Q: What makes this site chemically awkward for a nanobody?

A: The target is a putative pre-16S rRNA nuclease from Marinimicrobia bacterium. Its site sets greasy side chains beside acids and bases, and loops and strands expose backbone that wants hydrogen-bond partners. A binder must bury grease without stranding charge. Every structure and outcome discussed here is computed, not measured.

Q: Here are the sequences, each numbered sequentially along its chain, not by an antibody scheme.
Target: MSRILGVDYGERRIGLALSDPFGIIAKPLTVIDRKKTPDYLSAILETAKEKDVNKIVVGVPFTLKGEHSKQTDIVKNFIDELFTLGKIQIIPIDERLSSVAAERSLQLQGVKTGHEKGRVDETAAAIILQEYLDSQS
Starting nanobody: QVQLVESGGALVQPGGSLRLSCAASGFTFGPLVVRWYRQAPGKEREWVAGMYFLNGEISYEDSVKGRFTISRDDARNTVYLQMNSLKPEDTAVYYCNVESFGNYWGQGTQVTVSS

Modelled complex:
Amino acid sequence: MSRILGVDYGERRIGLALSDPFGIIAKPLTVIDRKKTPDYLSAILETAKEKDVNKIVVGVPFTLKGEHSKQTDIVKNFIDELFTLGKIQIIPIDERLSSVAAERSLQLQGVKTGHEKGRVDETAAAIILQEYLDSQS
Amino acid sequence: QVQLVESGGALVQPGGSLRLSCAASGFTFGPLVVRWYRQAPGKEREWVAGMYFLNGEISYEDSVKGRFTISRDDARNTVYLQMNSLKPEDTAVYYCNVESFGNYWGQGTQVTVSS
Repeated sequence: MSRILGVDYGERRIGLALSDPFGIIAKPLTVIDRKKTPDYLSAILETAKEKDVNKIVVGVPFTLKGEHSKQTDIVKNFIDELFTLGKIQIIPIDERLSSVAAERSLQLQGVKTGHEKGRVDETAAAIILQEYLDSQS
Repeated sequence: QVQLVESGGALVQPGGSLRLSCAASGFTFGPLVVRWYRQAPGKEREWVAGMYFLNGEISYEDSVKGRFTISRDDARNTVYLQMNSLKPEDTAVYYCNVESFGNYWGQGTQVTVSS
């Protein structure tokens, strides 16, 4: 059974989440700090290989009007680079709700967002991935 | 092969109704953003409506609010634009757009509102 990897891309940190083998539950996996791991594309793809991932879901800040957004272009360029290197199927989805949900979830758990931003990023990745998994039922 | 095909454009009188279709092949509309645009002769392409498939959020351009309705049929992999109370200024080629890796566009379907 193959797994699905969720990605919340950031210019400083990249949140990762992983599905169970049946594609039902998404859980936070880890955070890549781009300063500590400059070759983050390879790190993501190596994680994908190690976890038997055959599909990567990436949050994208799409807009309803399709207006140009610097952040949208940055994430789309990341997706292009990742696909070029790995050839793994990539599914872009709207990330706007996942960041709000991640902040709310951490606040309910009593996590201070200021000094635990890594947990926010991987929680956002899990919410992004969970939304994808739920859309497949 | 990814394709978008619009259909349903026609000549209609003012006050009439049309339903446009945007059928996709080679992918599904699932976790994507789908948009309708239109382009009148000699004018720039303008946004009409958009839908986030994942959460169902929909938005419309002000001049079409209350007259146009975007909807979907997931089983047929198709998005619709129901156009009611049509006016001559709605005359345009209507385009379906999907954003994923890039922007995919259909060839368009002509809507003409004329007495």
What holds the starting pose together?

A: In the model, binder R35 in CDR1 hydrogen-bonds through its side chain to the backbone of target T63 and L64. In CDR2, Y52 and E57 reach target R96. In CDR3, E99 forms a salt bridge with target K76, and F101 rests against target I79 and I90. This is the first baseline.

Q: The first variant changes P to E at position 31 in CDR1 and F to Y at position 101 in CDR3. How does it fare?

A: It is predicted to impair binding, so the baseline stays. P31 has no steady target contact, while F101 sits against I79 and I90. The variant's pose is too uncertain to read new contacts. Possibly tyrosine's hydroxyl suits that greasy pair poorly, but the two changes are not separated.

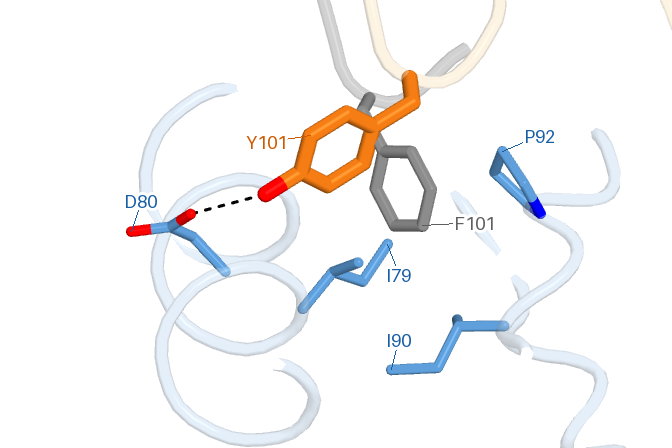
F to Y at position 101 near target I79, D80, I90 and P92, with the old side chain gray, the new one orange and the target's residues blue. Only one of the repeated predictions is pictured each time, with dashes for its possible hydrogen bonds; the discussion ignores those that don't recur across predictions.

Q: Next come L to V at 32 (CDR1), G to S at 50 and I to L at 58 (both CDR2), and G to S at 102 (CDR3).

A: This variant comes out behind in the prediction and is dropped. L32 lies on target P92; the other three original residues have only marginal contacts. With no reliable variant pose, the cause stays open, though the smaller valine may cover P92 less well.

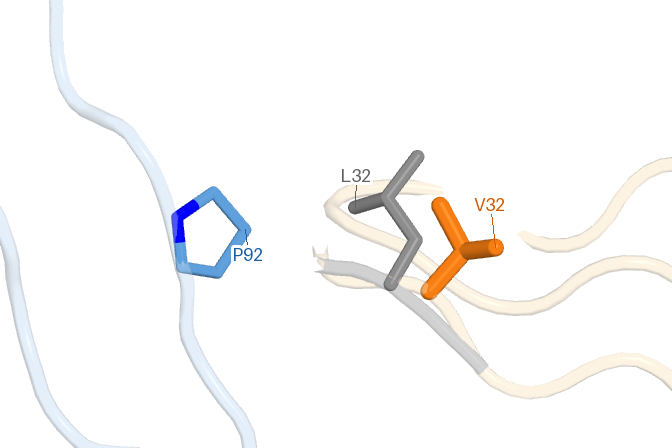
L to V at position 32, beside target P92.

Q: What about R to S at 35 in CDR1 with L to A at 54 in CDR2?

A: The pair is predicted to be deleterious, and the baseline holds. R35 bonds to the T63 and L64 backbone and lies along target L64, K65 and G66; L54 touches target I93. Both replacements are much shorter, so they probably cannot span the same distances, but the model gives no dependable pose to confirm it.

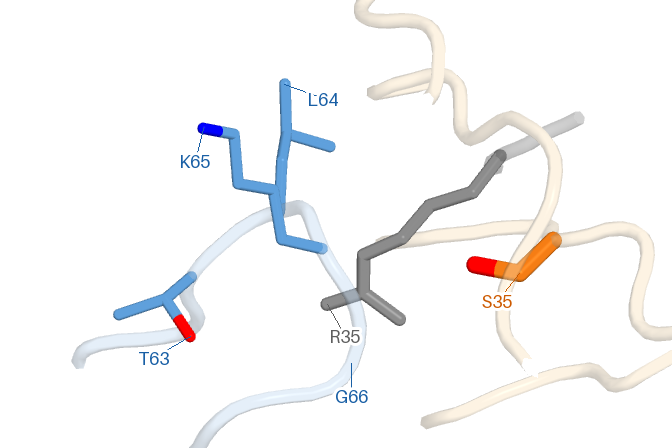
R to S at position 35, with target T63, L64, K65 and G66.

Q: Now L to S at 54 in CDR2, with G to S at 102 in CDR3.

A: This one is predicted to bind more tightly and becomes the new baseline. L54's contact with I93 gives way to side-chain hydrogen bonds from S54 to target D94 and to the backbone of target R96. S102 has no steady target contact. Elsewhere, the binder's backbone gains hydrogen bonds from P31 to D94 and from F101 to K76. A small polar residue plausibly suits this polar spot, though the changes came together.

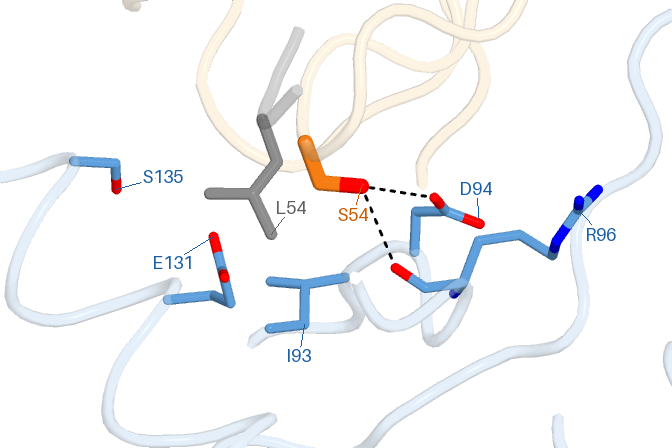
L to S at position 54, with target I93, D94, R96, E131 and S135.

Q: On that baseline, try V to D at 33 (CDR1), G to K at 50 and S to D at 54 (both CDR2).

A: The trio is predicted to destabilize the complex by a large margin and is not kept. V33 nestles against target F62, L64 and D94, and S54 hydrogen-bonds to D94. The new pose is unreliable, but two added acids near the acidic D94 would be expected to repel it.

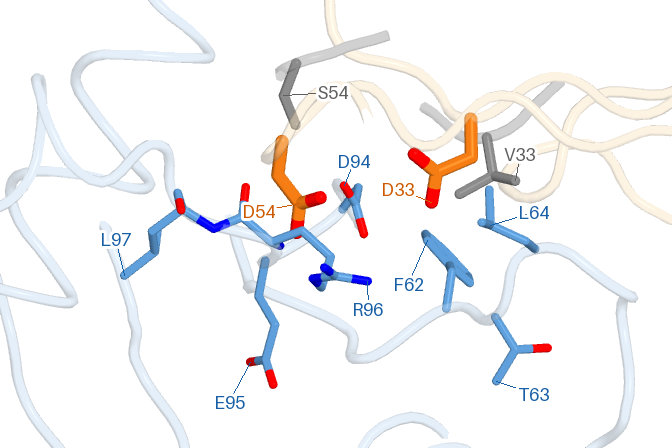
S to D at position 54 and V to D at position 33, laid onto the earlier design's pose, near target F62, T63, L64, D94, E95, R96 and L97.

Q: And R to V at 35, Y to H at 52 and S to E at 54?

A: Predicted binding is far weaker, so the baseline is unchanged. Three polar anchors are altered at once: R35 on the T63 and L64 backbone, Y52 on the F62 backbone and R96 side chain, and S54 on D94 and the R96 backbone. Valine cannot replace arginine's side-chain hydrogen bonds, a likely part of the loss. No trustworthy variant pose shows more.

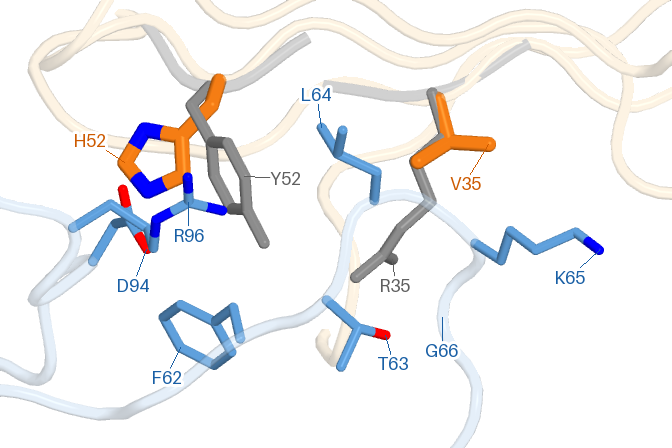
Y to H at position 52 and R to V at position 35, laid onto the earlier design's pose, with target F62, T63, L64, K65, G66, D94 and R96.

Q: Consider T to A at 28 and V to L at 33, both in CDR1, plus Y to V at 52 in CDR2.

A: The prediction again puts the variant far behind, and it is set aside. T28 only grazes target S135, whereas V33 and Y52 both make substantial contacts. Valine at 52 lacks the ring and hydroxyl with which tyrosine meets F62, L64 and R96, which may matter most, but the pose is unclear and nothing isolates it.

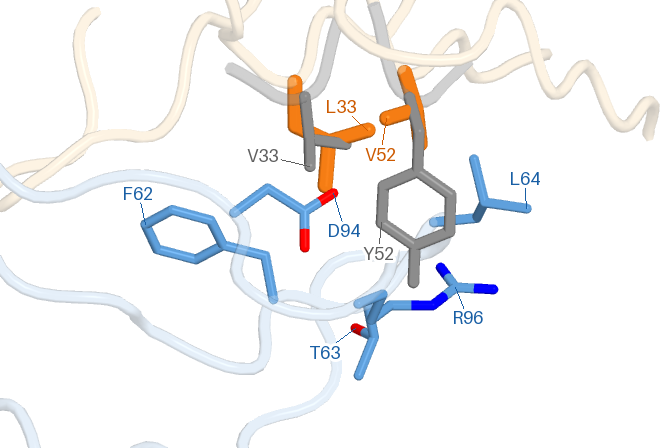
Y to V at position 52 and V to L at position 33, near target F62, T63, L64, D94 and R96.

Q: The next variant has P to L at 31 in CDR1 and N to D at 55 in CDR2.

A: It is predicted to improve binding and is carried forward. L31 keeps the backbone pairing with D94 and the contact with I93, and now also reaches target E131 and S135. D55 forms a salt bridge with R96, where N55 had little contact; opposite charges plausibly help. Y52 loses its hydrogen bond to R96, and the two changes cannot be credited separately.

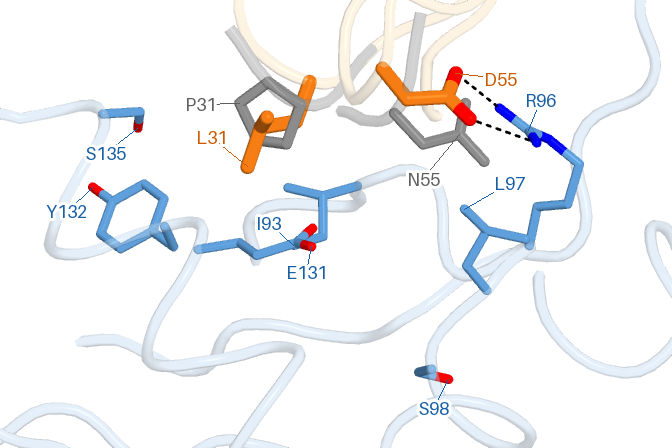
P to L at position 31 and N to D at position 55, with target I93, R96, L97, S98, E131, Y132 and S135.

Q: What follows from G to R at 30 (CDR1), S to T at 100 and F to L at 101 (both CDR3)?

A: The variant is predicted to bind more weakly, leaving the baseline in place. R30 merely brushes S135. Positions 100 and 101 both lose backbone hydrogen bonds to K76, which may explain the drop, while L101 keeps I79 and gains P92.

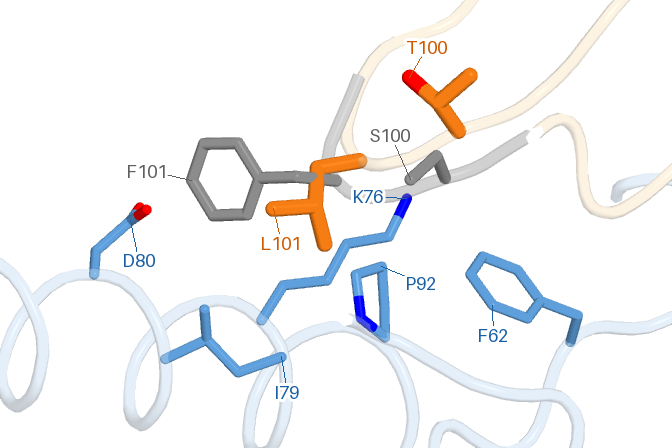
F to L at position 101 and S to T at position 100, with target F62, K76, I79, D80 and P92.

Q: F to L at 101 returns, now with L to Y at 32 in CDR1.

A: This pairing is predicted to be deleterious too, and is not adopted. Y32 covers F62 and P92, and L101 retains its backbone bond to K76 while touching I79 and P92. However, L31 loses its backbone pairing with D94 and its contacts with I93 and E131. That disturbance next door may outweigh the gains.

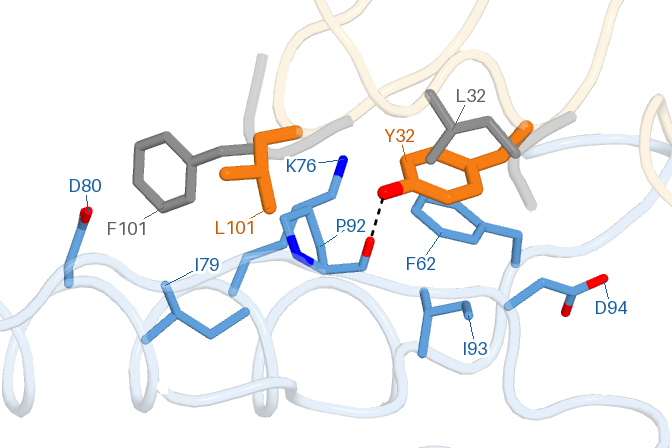
F to L at position 101 and L to Y at position 32, near target F62, K76, I79, D80, P92, I93 and D94.

Q: Now combine G to R at 30, L to Y at 32, F to P at 53 in CDR2, and F to L at 101.

A: The combination comes out ahead in the prediction and sets a new baseline. R30 now forms a salt bridge with E131, Y32 hydrogen-bonds through its side chain to the P92 backbone, P53 touches D94, and L101 rests on I79 and P92. S54 loses its bond to D94, so the gain is not uniform. The new charge pairing and tyrosine bond may compensate, but no single change earns the credit.

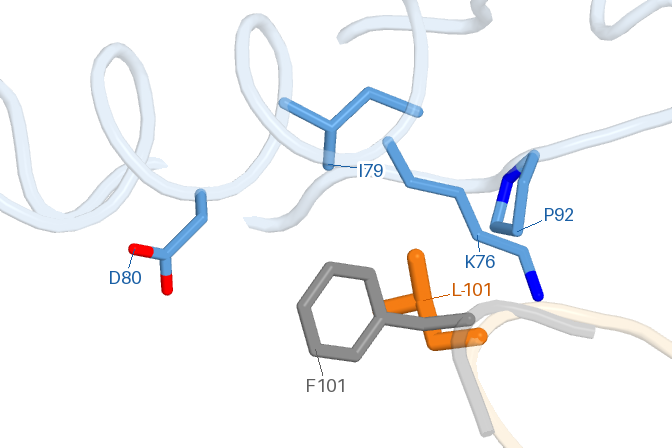
F to L at position 101, with target K76, I79, D80 and P92.

Q: Take R to I at 30, L to N at 31, Y to F at 32 and L to Y at 101.

A: The set is predicted to impair binding severely, and the baseline survives. I30 has no salt bridge with E131, N31 swaps the D94 backbone pairing for a bond to S135, and F32 loses the bond to the P92 backbone. Y101 does gain a hydrogen bond to target D80. The lost charge and polar partners probably cost more than that gain.

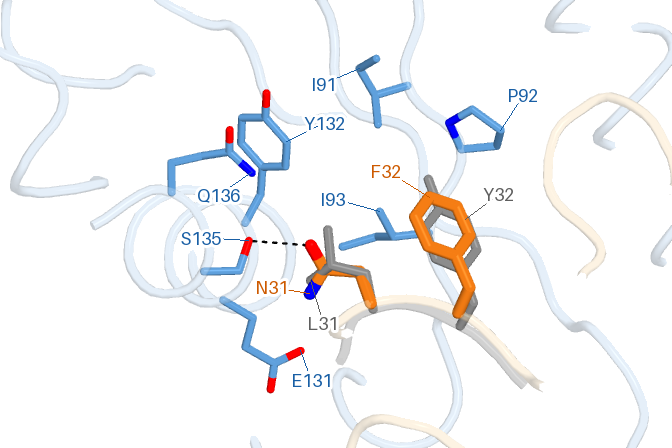
L to N at position 31 and Y to F at position 32, near target I91, P92, I93, E131, Y132, S135 and Q136.

Q: How about V to I at 33, D to K at 55 and S to V at 100?

A: It is predicted to destabilize the complex, so it goes no further. I33 keeps V33's contacts and adds T63, yet Y52 loses its bond to the F62 backbone and framework W47 loses L64. V100 trades its backbone bond to K76 for contact with P92. Isoleucine's extra bulk may disturb its neighbors, though the other changes could contribute.

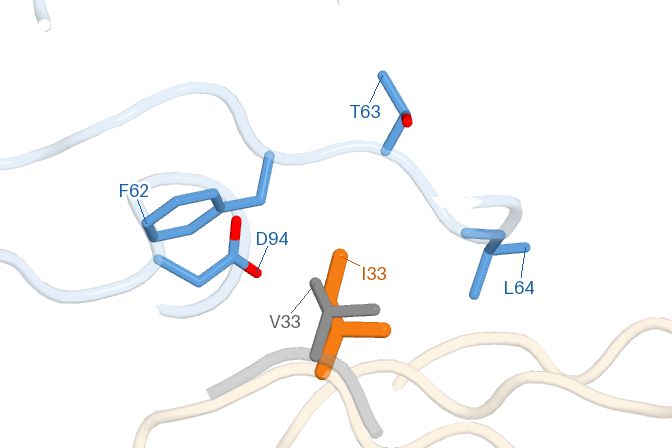
V to I at position 33, beside target F62, T63, L64 and D94.

Q: Next, V to Y at 33, R to F at 35, P to R at 53 and S to G at 54.

A: Predicted binding falls a long way, and the variant is rejected. The baseline relies on V33 against F62, L64 and D94, and on R35 bonded to the loop backbone. Phenylalanine cannot make arginine's side-chain hydrogen bonds, a probable contributor, but the variant has no dependable pose.

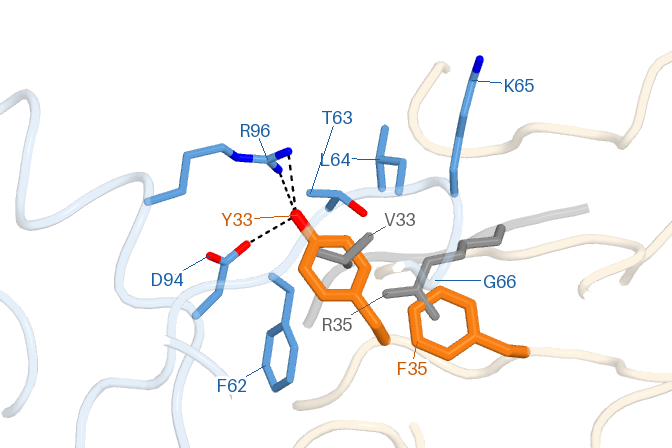
V to Y at position 33 and R to F at position 35, with target F62, T63, L64, K65, G66, D94 and R96.

Q: And R to W at 35 with S to F at 59 in CDR2?

A: The pair is predicted to be strongly deleterious; the baseline remains. S59 has only a slight contact with L64, while R35 is well engaged with the loop. Tryptophan is bulky and uncharged, so it is probably a poor stand-in, although the uncertain pose leaves F59's share unknown.

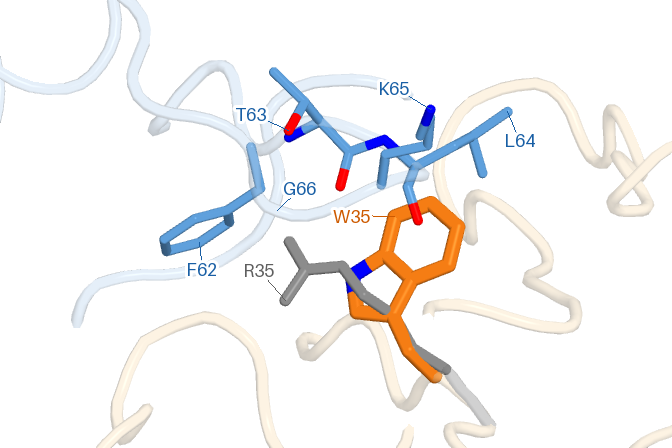
R to W at position 35, laid onto the earlier design's pose, near target F62, T63, L64, K65 and G66.

Q: The last variant makes F to I at 29 and V to M at 34, both in CDR1, and S to T at 100 in CDR3.

A: It is predicted to be beneficial and becomes the final baseline. The contacts do not explain why: positions 29 and 34 have no steady target contact before or after, and T100 keeps the backbone bond to K76. Two contacts even disappear, R30 with S135 and Y52 with D94.

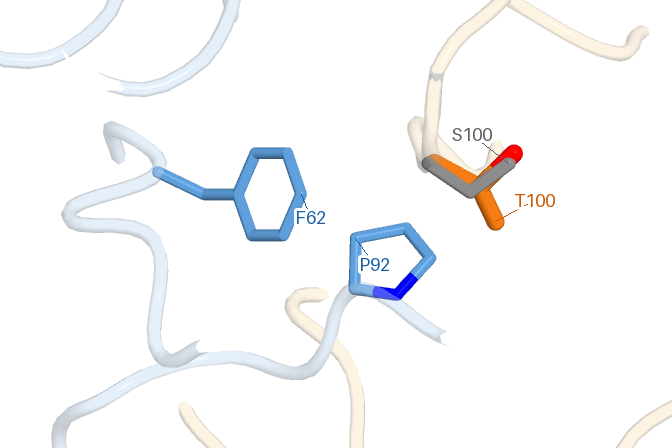
S to T at position 100, near target F62 and P92.

Q: Which design is best overall?

A: The last one, predicted to bind far more tightly than the start.
Final nanobody: QVQLVESGGALVQPGGSLRLSCAASGFTIRLYVMRWYRQAPGKEREWVAGMYPSDGEISYEDSVKGRFTISRDDARNTVYLQMNSLKPEDTAVYYCNVETLSNYWGQGTQVTVSS

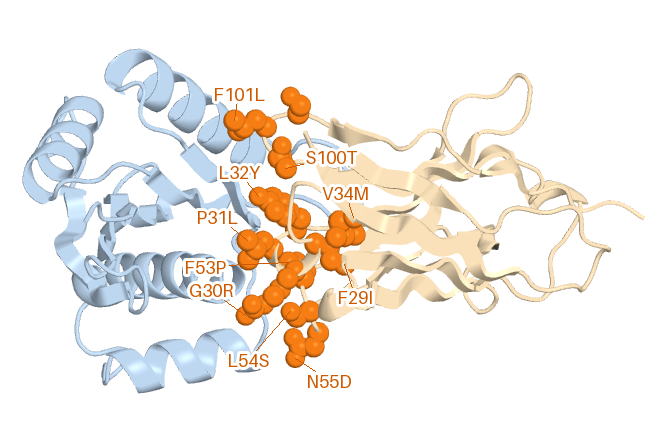
The whole final complex, with the target pale blue, the binder pale orange and the side chains that differ from the start as orange spheres.

Q: So what does this target want from a binder?

A: The predictions favor a long, basic side chain at 35 to hold the 63–66 loop: S, V, F and W all appear in losing variants. They favor compact, greasy V at 33, where D, L, I and Y fare no better, and Y at 52, where H and V do not help. Each of those losses includes other changes, so the lessons are strong hints, not proofs.

Along the 92–94 strand, they favor L at 31 and Y at 32, with R at 30 facing E131. Context matters: R30 and Y32 each also appear in a losing variant. Near D94, small S at 54 looks better than added acid. In CDR3, E99 pairs with K76 but is never varied, and L101 covers I79 and P92, succeeding only in the right company. What to avoid is acid beside D94, loss of the side chain that grips the loop, and changes that disturb the backbone bonds to D94 and K76.